# Side-chain changes in an antibody Fv designed against an HMA domain

The starting design is an antibody Fv modelled against an HMA domain-containing protein from Gammaproteobacteria.

Target sequence: MAKVHLQLSGLTCGGCVNKVTQALMEVEGVESVEVSQTAADIEGSASLEDLIDAVEDAGYEAEKA

Starting Fv: VH: EVQLQQSGTVLARPGASVKMSCEASGYTDLRIVMHWVKQRPGQGLEWIGAISLHRGRTSYIQKFKGKAKLTAVTSTTSVYMELSSLTNEDSAVYYCTLSPAGEPMVYWGQGTLVTVSA VL: EIVLTQSPVTLSVTPGDSVSLSCRASRDVRNFVHWFQQTSHESPRLLIKYASESASGIPSRFSGSGSGTDFTLSINSVETEDFGMYFCQQAFYKPYTFGGGTKLEIK

This is the structural model for those sequences.
């Protein structure tokens, strides 16, 4: 099972963790996520590019840590 | 004001295919996911799958893989669902519903009734 | 697949009554439960998102609570337009799943 760790930025609101979590769970191949205001841990078969795209589509920033 | 307009009622025979549409207006951000939800008469709601307009990515519940095909046209903010090999079990109302990225199913279309009968 | 069990199946009340509708998930879905209302042949309408957040334009008489596996939708002082079906949805695991619904009907 592949794991991806992302550094997150732009999560300044109380509900931002929920939005990032939902955006990442929408990605095909994602099995589980753990999200904080500064980081995300994702398990599954989704590519790094797709995961970063999902966070950015939700209005936040992500990069591989 | 955001509105999702779905195509009209379909009467079909078993074995046929149907293609239904959903057009969003009043929403300009293409970072959205359009979901499709099935509701058979007197029954609950069943998630079929979704398409990301911006990225073109699709996902489906296992039983609809190969059965449903989702496509999108970003210039009109429209999505289409084609159901193939129709059976009586496909008789239902089909809703499209729009999720802004990172949000739940906020906006819903009026539904498309599909009736499959011999 | 996550099963959501809603109870009661039917709830008969008089306008002005306050009620609570239950949704129980078969596993921990954190706060990723949303509630929808479907009245009289209409499309579902989002009421509560992420267990407790009111959706835009929803009357304050609707509120939600819970986390993990047990979730509640509360309606304070039911109005005549509130009669219909209520569905919970979990959105933490794919496939997304809905509960079987609670019918709120006039007594």
């Amino acid at each position: 099972m592949a794991k991806v760790h992302l550094q997150l930025s732009g999560l300044t609101c109380g509900g931002c963790v929920n939005k990032v979590t939902q955006a990442l769970m929408e990605v095909e191949g994602v099995e589980s996520v753990e999200v904080s205001q500064t980081a995300a841990d994702i398990e599954g078969s989704a590519s790094l590019e797709d995961l970063i795209d999902a966070v950015e589509d939700a209005g936040y920033e992500a990069e591989k840590a | 004001e955001v509105q999702l307009q779905q195509s009209g009622t379909v009467l079909a025979r078993p074995g046929a295919s149907v293609k239904m549409s959903c057009e969003a207006s009043g929403y300009t951000d293409l970072r959205i996911v359009m979901h499709w939800v099935k509701q058979r008469p007197g029954q609950g709601l069943e998630w079929i799958g979704a398409i990301s307009l911006h990225r073109g990515r699709t996902s489906y519940i296992q039983k609809f893989k190969g059965k449903a095909k989702l496509t999108a046209v970003t210039s009109t903010t429209s999505v289409y669902m084609e159901l193939s090999s129709l059976t009586n079990e496909d008789s239902a109302v089909y809703y499209c519903t729009l999720s802004p990225a990172g949000e739940p199913m906020v906006y819903w279309g009026q539904g498309t009734l599909v009736t499959v009968s011999a | 697949e996550i099963v959501l069990t809603q109870s009661p199946v039917t709830l008969s009340v008089t306008p002005g009554d306050s009620v609570s509708l239950s949704c129980r998930a078969s596993r921990d879905v954190r706060n990723f439960v949303h509630w929808f209302q479907q009245t009289s042949h209409e499309s579902p309408r989002l009421l509560i998102k992420y267990a407790s957040e009111s959706a835009s334009g929803i009357p304050s008489r609707f509120s939600g609570s819970g986390s993990g596996t047990d979730f509640t939708l509360s309606i304070n002082s039911v109005e005549t337009e509130d009669f219909g079906m209520y569905f919970c949805q979990q959105a933490f695991y794919k496939p997304y799943t809905f509960g079987g619904g609670t019918k709120l009907e006039i007594k």

Heavy- and light-chain residues carry the prefixes H: and L:, and target residues carry none. Numbering is sequential along each chain rather than by an antibody scheme. All structures and binding changes described here are computational predictions, not experimental observations.

The Fv lies across two target helices. On the acidic one, H:R55 forms salt bridges with D53 and D57, H:R57 with D50 and D53, H:R31 rests against D57, and H:A101 meets D57 and A58. On the other, H:E103 pairs with K19, L:F32 covers N18, T21 and Q22, and L:K94 and L:Y96 engage E26. L:R30 reaches E34 on a strand. Each variant is built on, and compared with, the best design up to that point, called the reference.

## H:V33F

The H:V33F mutation is predicted to help binding. In CDR-H1, the valine only grazes E26, whereas the phenylalanine packs against it. The larger ring probably fills space beside the nonpolar stem of the glutamate. This variant becomes the reference.

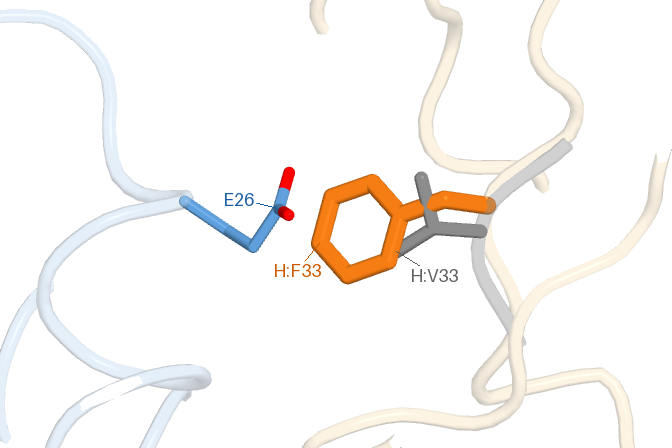
H:V33F beside E26, with the old side chain in gray, the new one in orange and target residues in blue. The close-ups each come from a single predicted structure, whose polar contacts are dashed; the text counts only contacts that most of the models share.

## L:K94R

Swapping in L:K94R is expected to leave the Fv an equally good binder. The CDR-L3 lysine offers E26 packing, a salt bridge and a backbone hydrogen bond; arginine retains only the packing. Gains elsewhere, including a hydrogen bond from H:R31 to the E56 backbone, may compensate. The lysine stays.

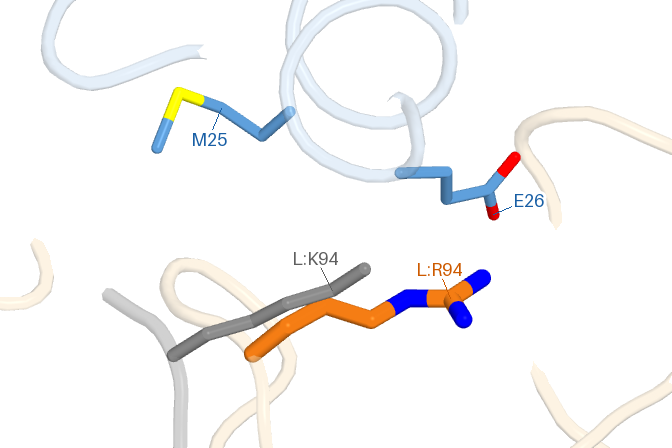
L:K94R with target residues M25 and E26.

## H:G102A/L:R30E

Against the reference, H:G102A/L:R30E is judged far worse in predicted binding, and no reliable pose emerges. The CDR-H3 glycine lies close to K19, Q22, A23 and A58, where even a methyl group may not fit. In CDR-L1, L:R30 bonds to the V33 backbone and pairs with E34, which a glutamate would tend to repel. Either mutation could be responsible, and neither is kept.

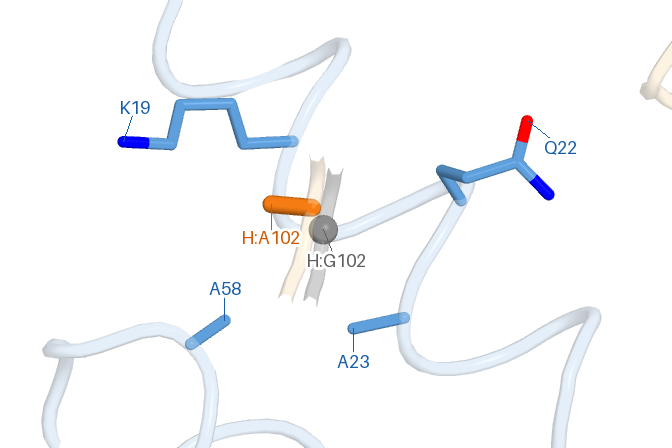
H:G102A, laid onto the reference pose, near K19, Q22, A23 and A58.

## L:Y96I

The L:Y96I mutation seems, in the model, to make little difference. The CDR-L3 tyrosine hydrogen-bonds to Q22 and E26, while isoleucine makes no lasting contact. Q22 finds new partners in L:Y50 and the H:E103 backbone, which may explain why the tyrosine appears dispensable. The reference is unchanged.

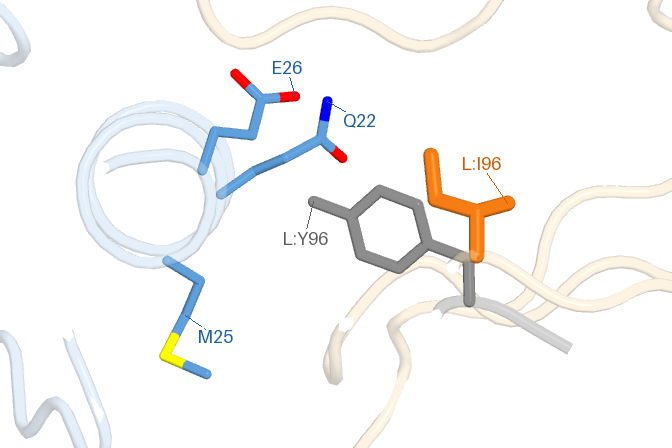
L:Y96I with Q22, M25 and E26.

## L:F32E

Introducing L:F32E gives a weaker predicted binder. The CDR-L1 ring spans N18, T21 and Q22, but glutamate only brushes T21. The pose shifts, bringing new heavy-chain contacts to Q22 while H:R31 loses its packing against D57 and H:R55 lets go of D53. The broad aromatic face apparently helps seat the whole Fv, and it is retained.

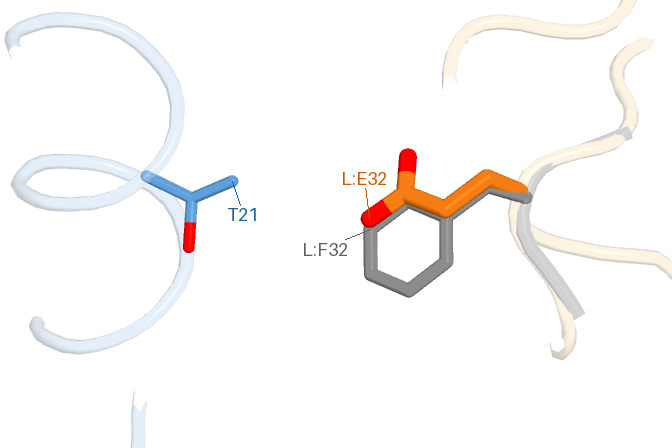
L:F32E near T21, with the earlier binder laid onto the new pose.

## H:S52H/H:A101V

The computed binding of H:S52H/H:A101V is better than that of the reference. In CDR-H2, histidine hydrogen-bonds to D57, which the shorter serine does not engage. In CDR-H3, valine keeps the alanine's contacts with D57 and A58 and adds A23, so a small hydrophobic group now touches both helices. Both gains are chemically plausible, although their shares cannot be separated. The pair is carried forward.

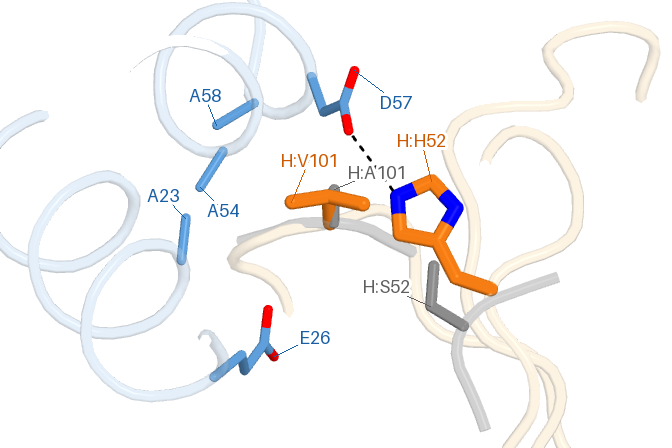
H:A101V and H:S52H among A23, E26, A54, D57 and A58.

## H:G102K/L:F32W

The H:G102K/L:F32W pair is predicted to hurt binding severely, and the model cannot place the Fv with confidence. Lysine puts a long, charged chain where glycine skirts K19, Q22, A23 and E26. Tryptophan enlarges a ring already fitted against N18, T21 and Q22. Crowding at either site is possible, and both mutations are discarded.

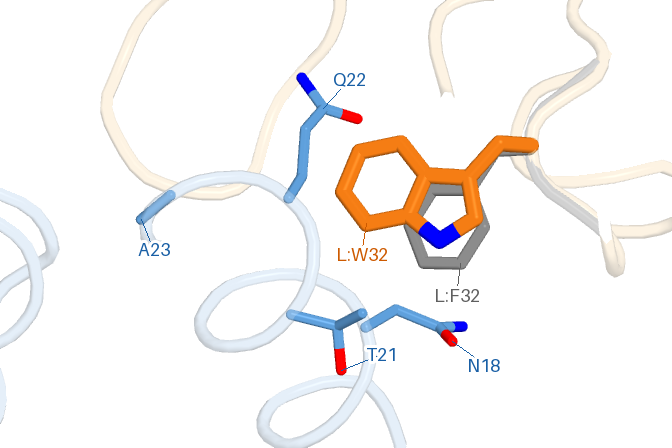
L:F32W, laid onto the reference pose, beside N18, T21, Q22 and A23.

## H:R55Y/H:G102R

With H:R55Y/H:G102R, the Fv is expected to be a much weaker binder, again without a dependable pose. Tyrosine cannot reproduce the salt bridges of H:R55 to D53 and D57, and arginine adds bulk and positive charge near K19. Suspicion of position H:102 grows, but the lost charge in CDR-H2 could matter as well. The reference stands.

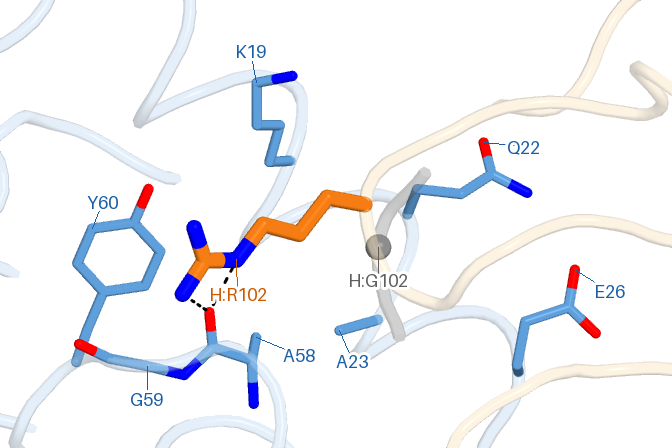
H:G102R amid K19, Q22, A23, E26, A58, G59 and Y60.

## H:R31E

Predicted binding for H:R31E is judged worse. The CDR-H1 arginine lies against D57 and donates a hydrogen bond to the E56 backbone. Glutamate preserves the packing but loses that bond and brings a negative charge close to D57. Repulsion from the acidic helix probably contributes, and the arginine is kept.

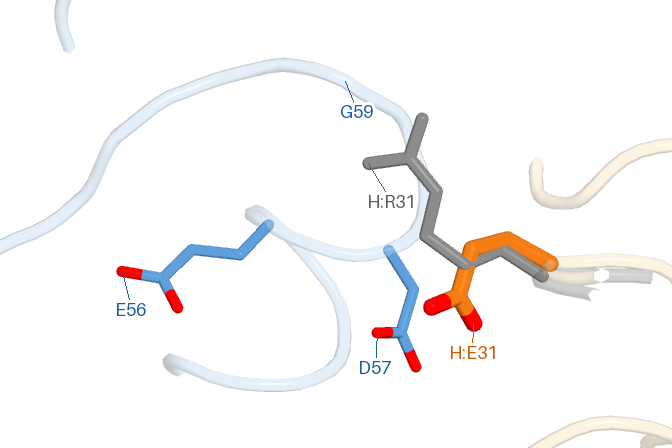
H:R31E with E56, D57 and G59.

## H:F33V/H:V101M

The H:F33V/H:V101M combination appears to weaken modelled binding. Restoring valine at H:33 gives up the ring's packing against E26. Methionine at H:101 extends the existing contacts to A54, but the hydrogen bond from H:H52 to D57 disappears. Because the reversion undoes an earlier gain, the methionine cannot be judged separately. Neither is adopted.

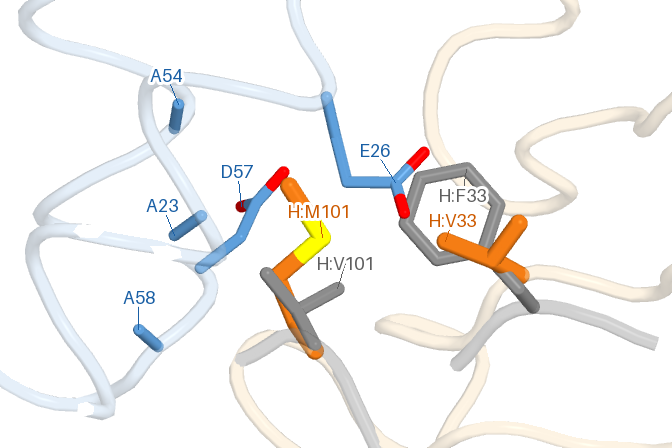
H:V101M and H:F33V with A23, E26, A54, D57 and A58.

## H:M34I

Substituting H:M34I leaves predicted affinity about the same. Although the position belongs to CDR-H1, neither side chain makes a persistent contact with the target, consistent with a neutral exchange of hydrophobic residues. Methionine remains.

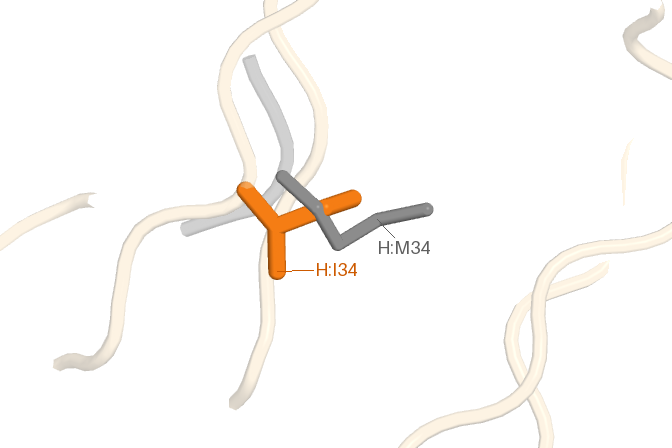
H:M34I, with no target residue close enough to be drawn.

## H:V101I/L:R30P

The H:V101I/L:R30P variant is judged far worse in computed binding. Despite being larger, isoleucine loses A23 and touches only D57 and A58. Proline removes the links from L:R30 to E34 and the V33 backbone, and may also constrain CDR-L1. The Fv thus loses contacts at separate sites, with no way to apportion the cost. The reference is retained.

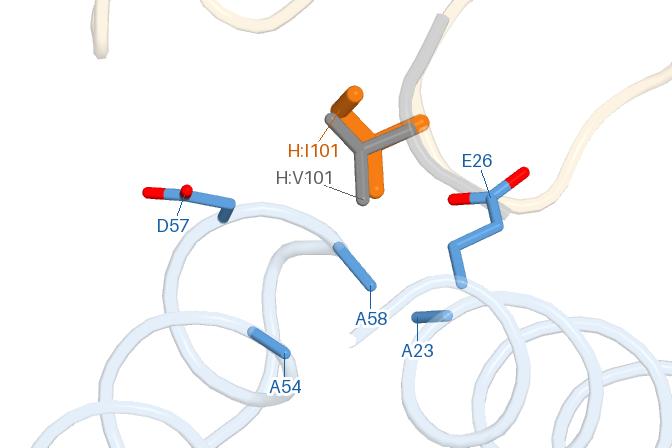
H:V101I near A23, E26, A54, D57 and A58.

## H:H54R/L:Y96R

The H:H54R/L:Y96R pair is predicted to improve binding. In CDR-H2, a histidine that scarcely reaches D57 becomes an arginine that forms a salt bridge with it. At L:96, a hydrogen bond to E26 likewise becomes a salt bridge. Nearby, L:H34 replaces L:Y50 as a hydrogen-bond partner of Q22, and L:E53 loses its bond to N18. Both arginines complement acidic residues, though neither is tested alone. This variant is the new reference.

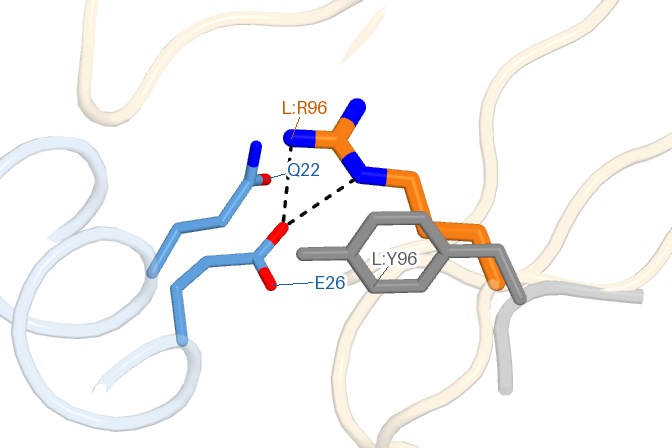
L:Y96R with Q22 and E26.

## L:R30T

Swapping in L:R30T is expected to weaken the binder. Threonine is short and uncharged, and it keeps neither the E34 salt bridge nor the hydrogen bond to the V33 backbone. Other light-chain contacts, with N18, Q22 and M25, also lapse. This single mutation suggests that the arginine steadies the light chain on the target, and L:R30 stays.

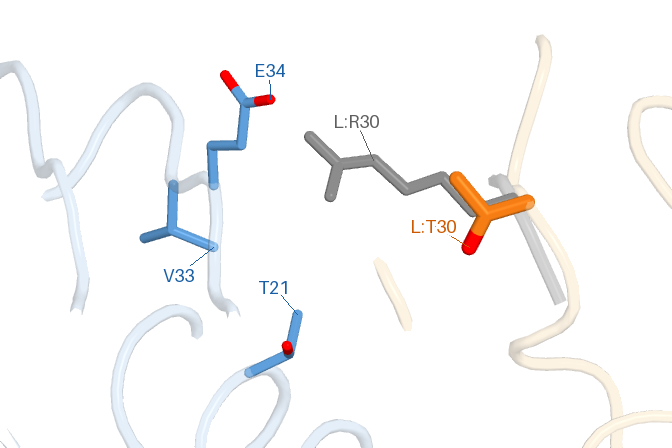
L:R30T near T21, V33 and E34.

## H:R31H/L:Y50T

Relative to the reference, H:R31H/L:Y50T has worse predicted binding. Histidine still lies against D57 and hydrogen-bonds to it instead of the E56 backbone, but the salt bridge from H:R54 to D57 is lost. In CDR-L2, threonine hardly reaches N18, which the tyrosine ring covers. Either loss could outweigh the new bond, and the variant is set aside.

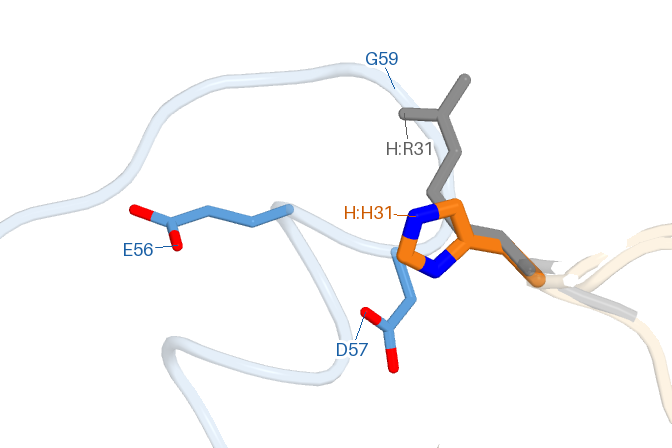
H:R31H with E56, D57 and G59.

## H:R57S/L:Y93V

The H:R57S/L:Y93V mutations seem to hurt binding in the model. Serine gives up the CDR-H2 salt bridge to D50, and valine in CDR-L3 loses the tyrosine's packing against M25. H:R55 also ceases to pair with D57. Both shorter side chains apparently fall out of reach of the target, though their individual costs are unknown. Neither is kept.

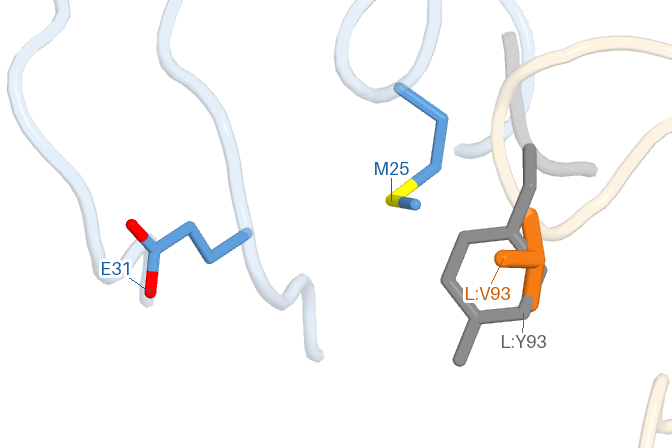
L:Y93V near M25 and E31.

## H:R31N/H:G102N

Introducing H:R31N/H:G102N yields a much weaker predicted binder. Asparagine at H:31 bonds to the backbone of D57 rather than E56, and asparagine at H:102 touches K19 and bonds to the A58 backbone. Meanwhile, H:V101 loses A23, H:H52 loses its bond to D57, and H:R57 loses its salt bridge to D50. A side chain at H:102 may displace neighbouring contacts, although the removal of H:R31 confounds that reading. The reference is unchanged.

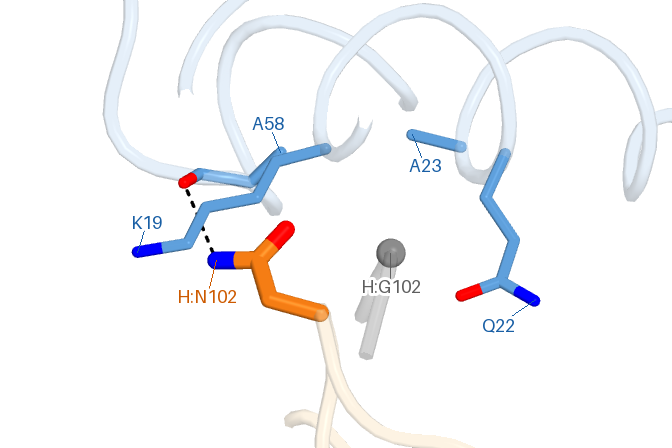
H:G102N with K19, Q22, A23 and A58.

## L:F32W/L:H34N

The computed binding of L:F32W/L:H34N is judged far worse. Tryptophan covers N18, T21 and Q22 just as phenylalanine does, while asparagine drops the histidine's hydrogen bond to Q22. The contacts of L:R30 with V33, L:N31 with N18 and L:Y93 with M25 also disappear. CDR-L1 may be disturbed, but the contacts do not fully explain so large a decline. Both mutations are rejected.

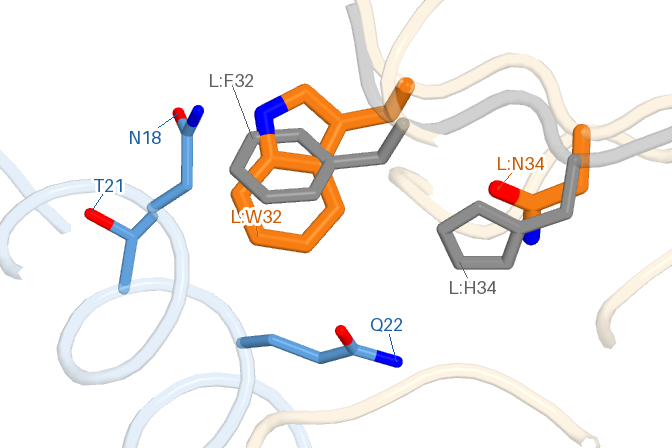
L:F32W and L:H34N with N18, T21 and Q22.

## The final design

The best design overall carries H:V33F/H:S52H/H:H54R/H:A101V/L:Y96R. It is predicted to bind far better than the starting Fv, with a confidently modelled interface.

Final Fv: VH: EVQLQQSGTVLARPGASVKMSCEASGYTDLRIFMHWVKQRPGQGLEWIGAIHLRRGRTSYIQKFKGKAKLTAVTSTTSVYMELSSLTNEDSAVYYCTLSPVGEPMVYWGQGTLVTVSA VL: EIVLTQSPVTLSVTPGDSVSLSCRASRDVRNFVHWFQQTSHESPRLLIKYASESASGIPSRFSGSGSGTDFTLSINSVETEDFGMYFCQQAFYKPRTFGGGTKLEIK

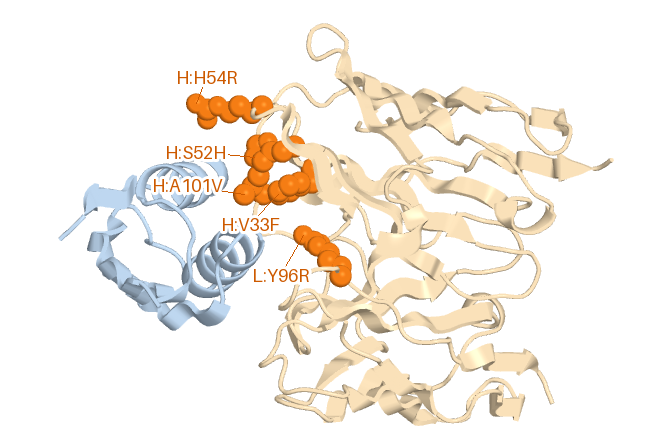
The final complex, with the target in pale blue, the binder in pale orange and side chains that differ from the start as orange spheres.

## What the target wants from a binder

The predictions favor positive charge and hydrogen-bond donors facing the target's acidic residues. Along the acidic helix, H:R54, H:R55 and H:R57 pair with D57, D53 and D50, supported by H:H52 and H:R31. On the light chain, L:R96 pairs with E26, and L:R30 holds E34 and the V33 backbone. Basic K19 is matched by H:E103.

They also favor well-fitted nonpolar groups: valine at H:101 against A23, D57 and A58, phenylalanine at L:32 over N18, T21 and Q22, and aromatic rings at L:50 against N18 and at L:92 and L:93 against M25. Phenylalanine is preferred to valine at H:33, although its packing against E26 is not among the main contacts of the final model. The amides of N18 and Q22 find polar partners in L:N31 and L:H34.

Single mutations argue against glutamate at H:31 or L:32 and against shortening L:R30 to threonine. Every variant that replaces H:G102 or introduces L:F32W is predicted to bind far worse, and both that enlarge H:V101 also decline. Each of these includes a second mutation, so keeping glycine, phenylalanine and valine at those positions is the prudent reading rather than an established requirement.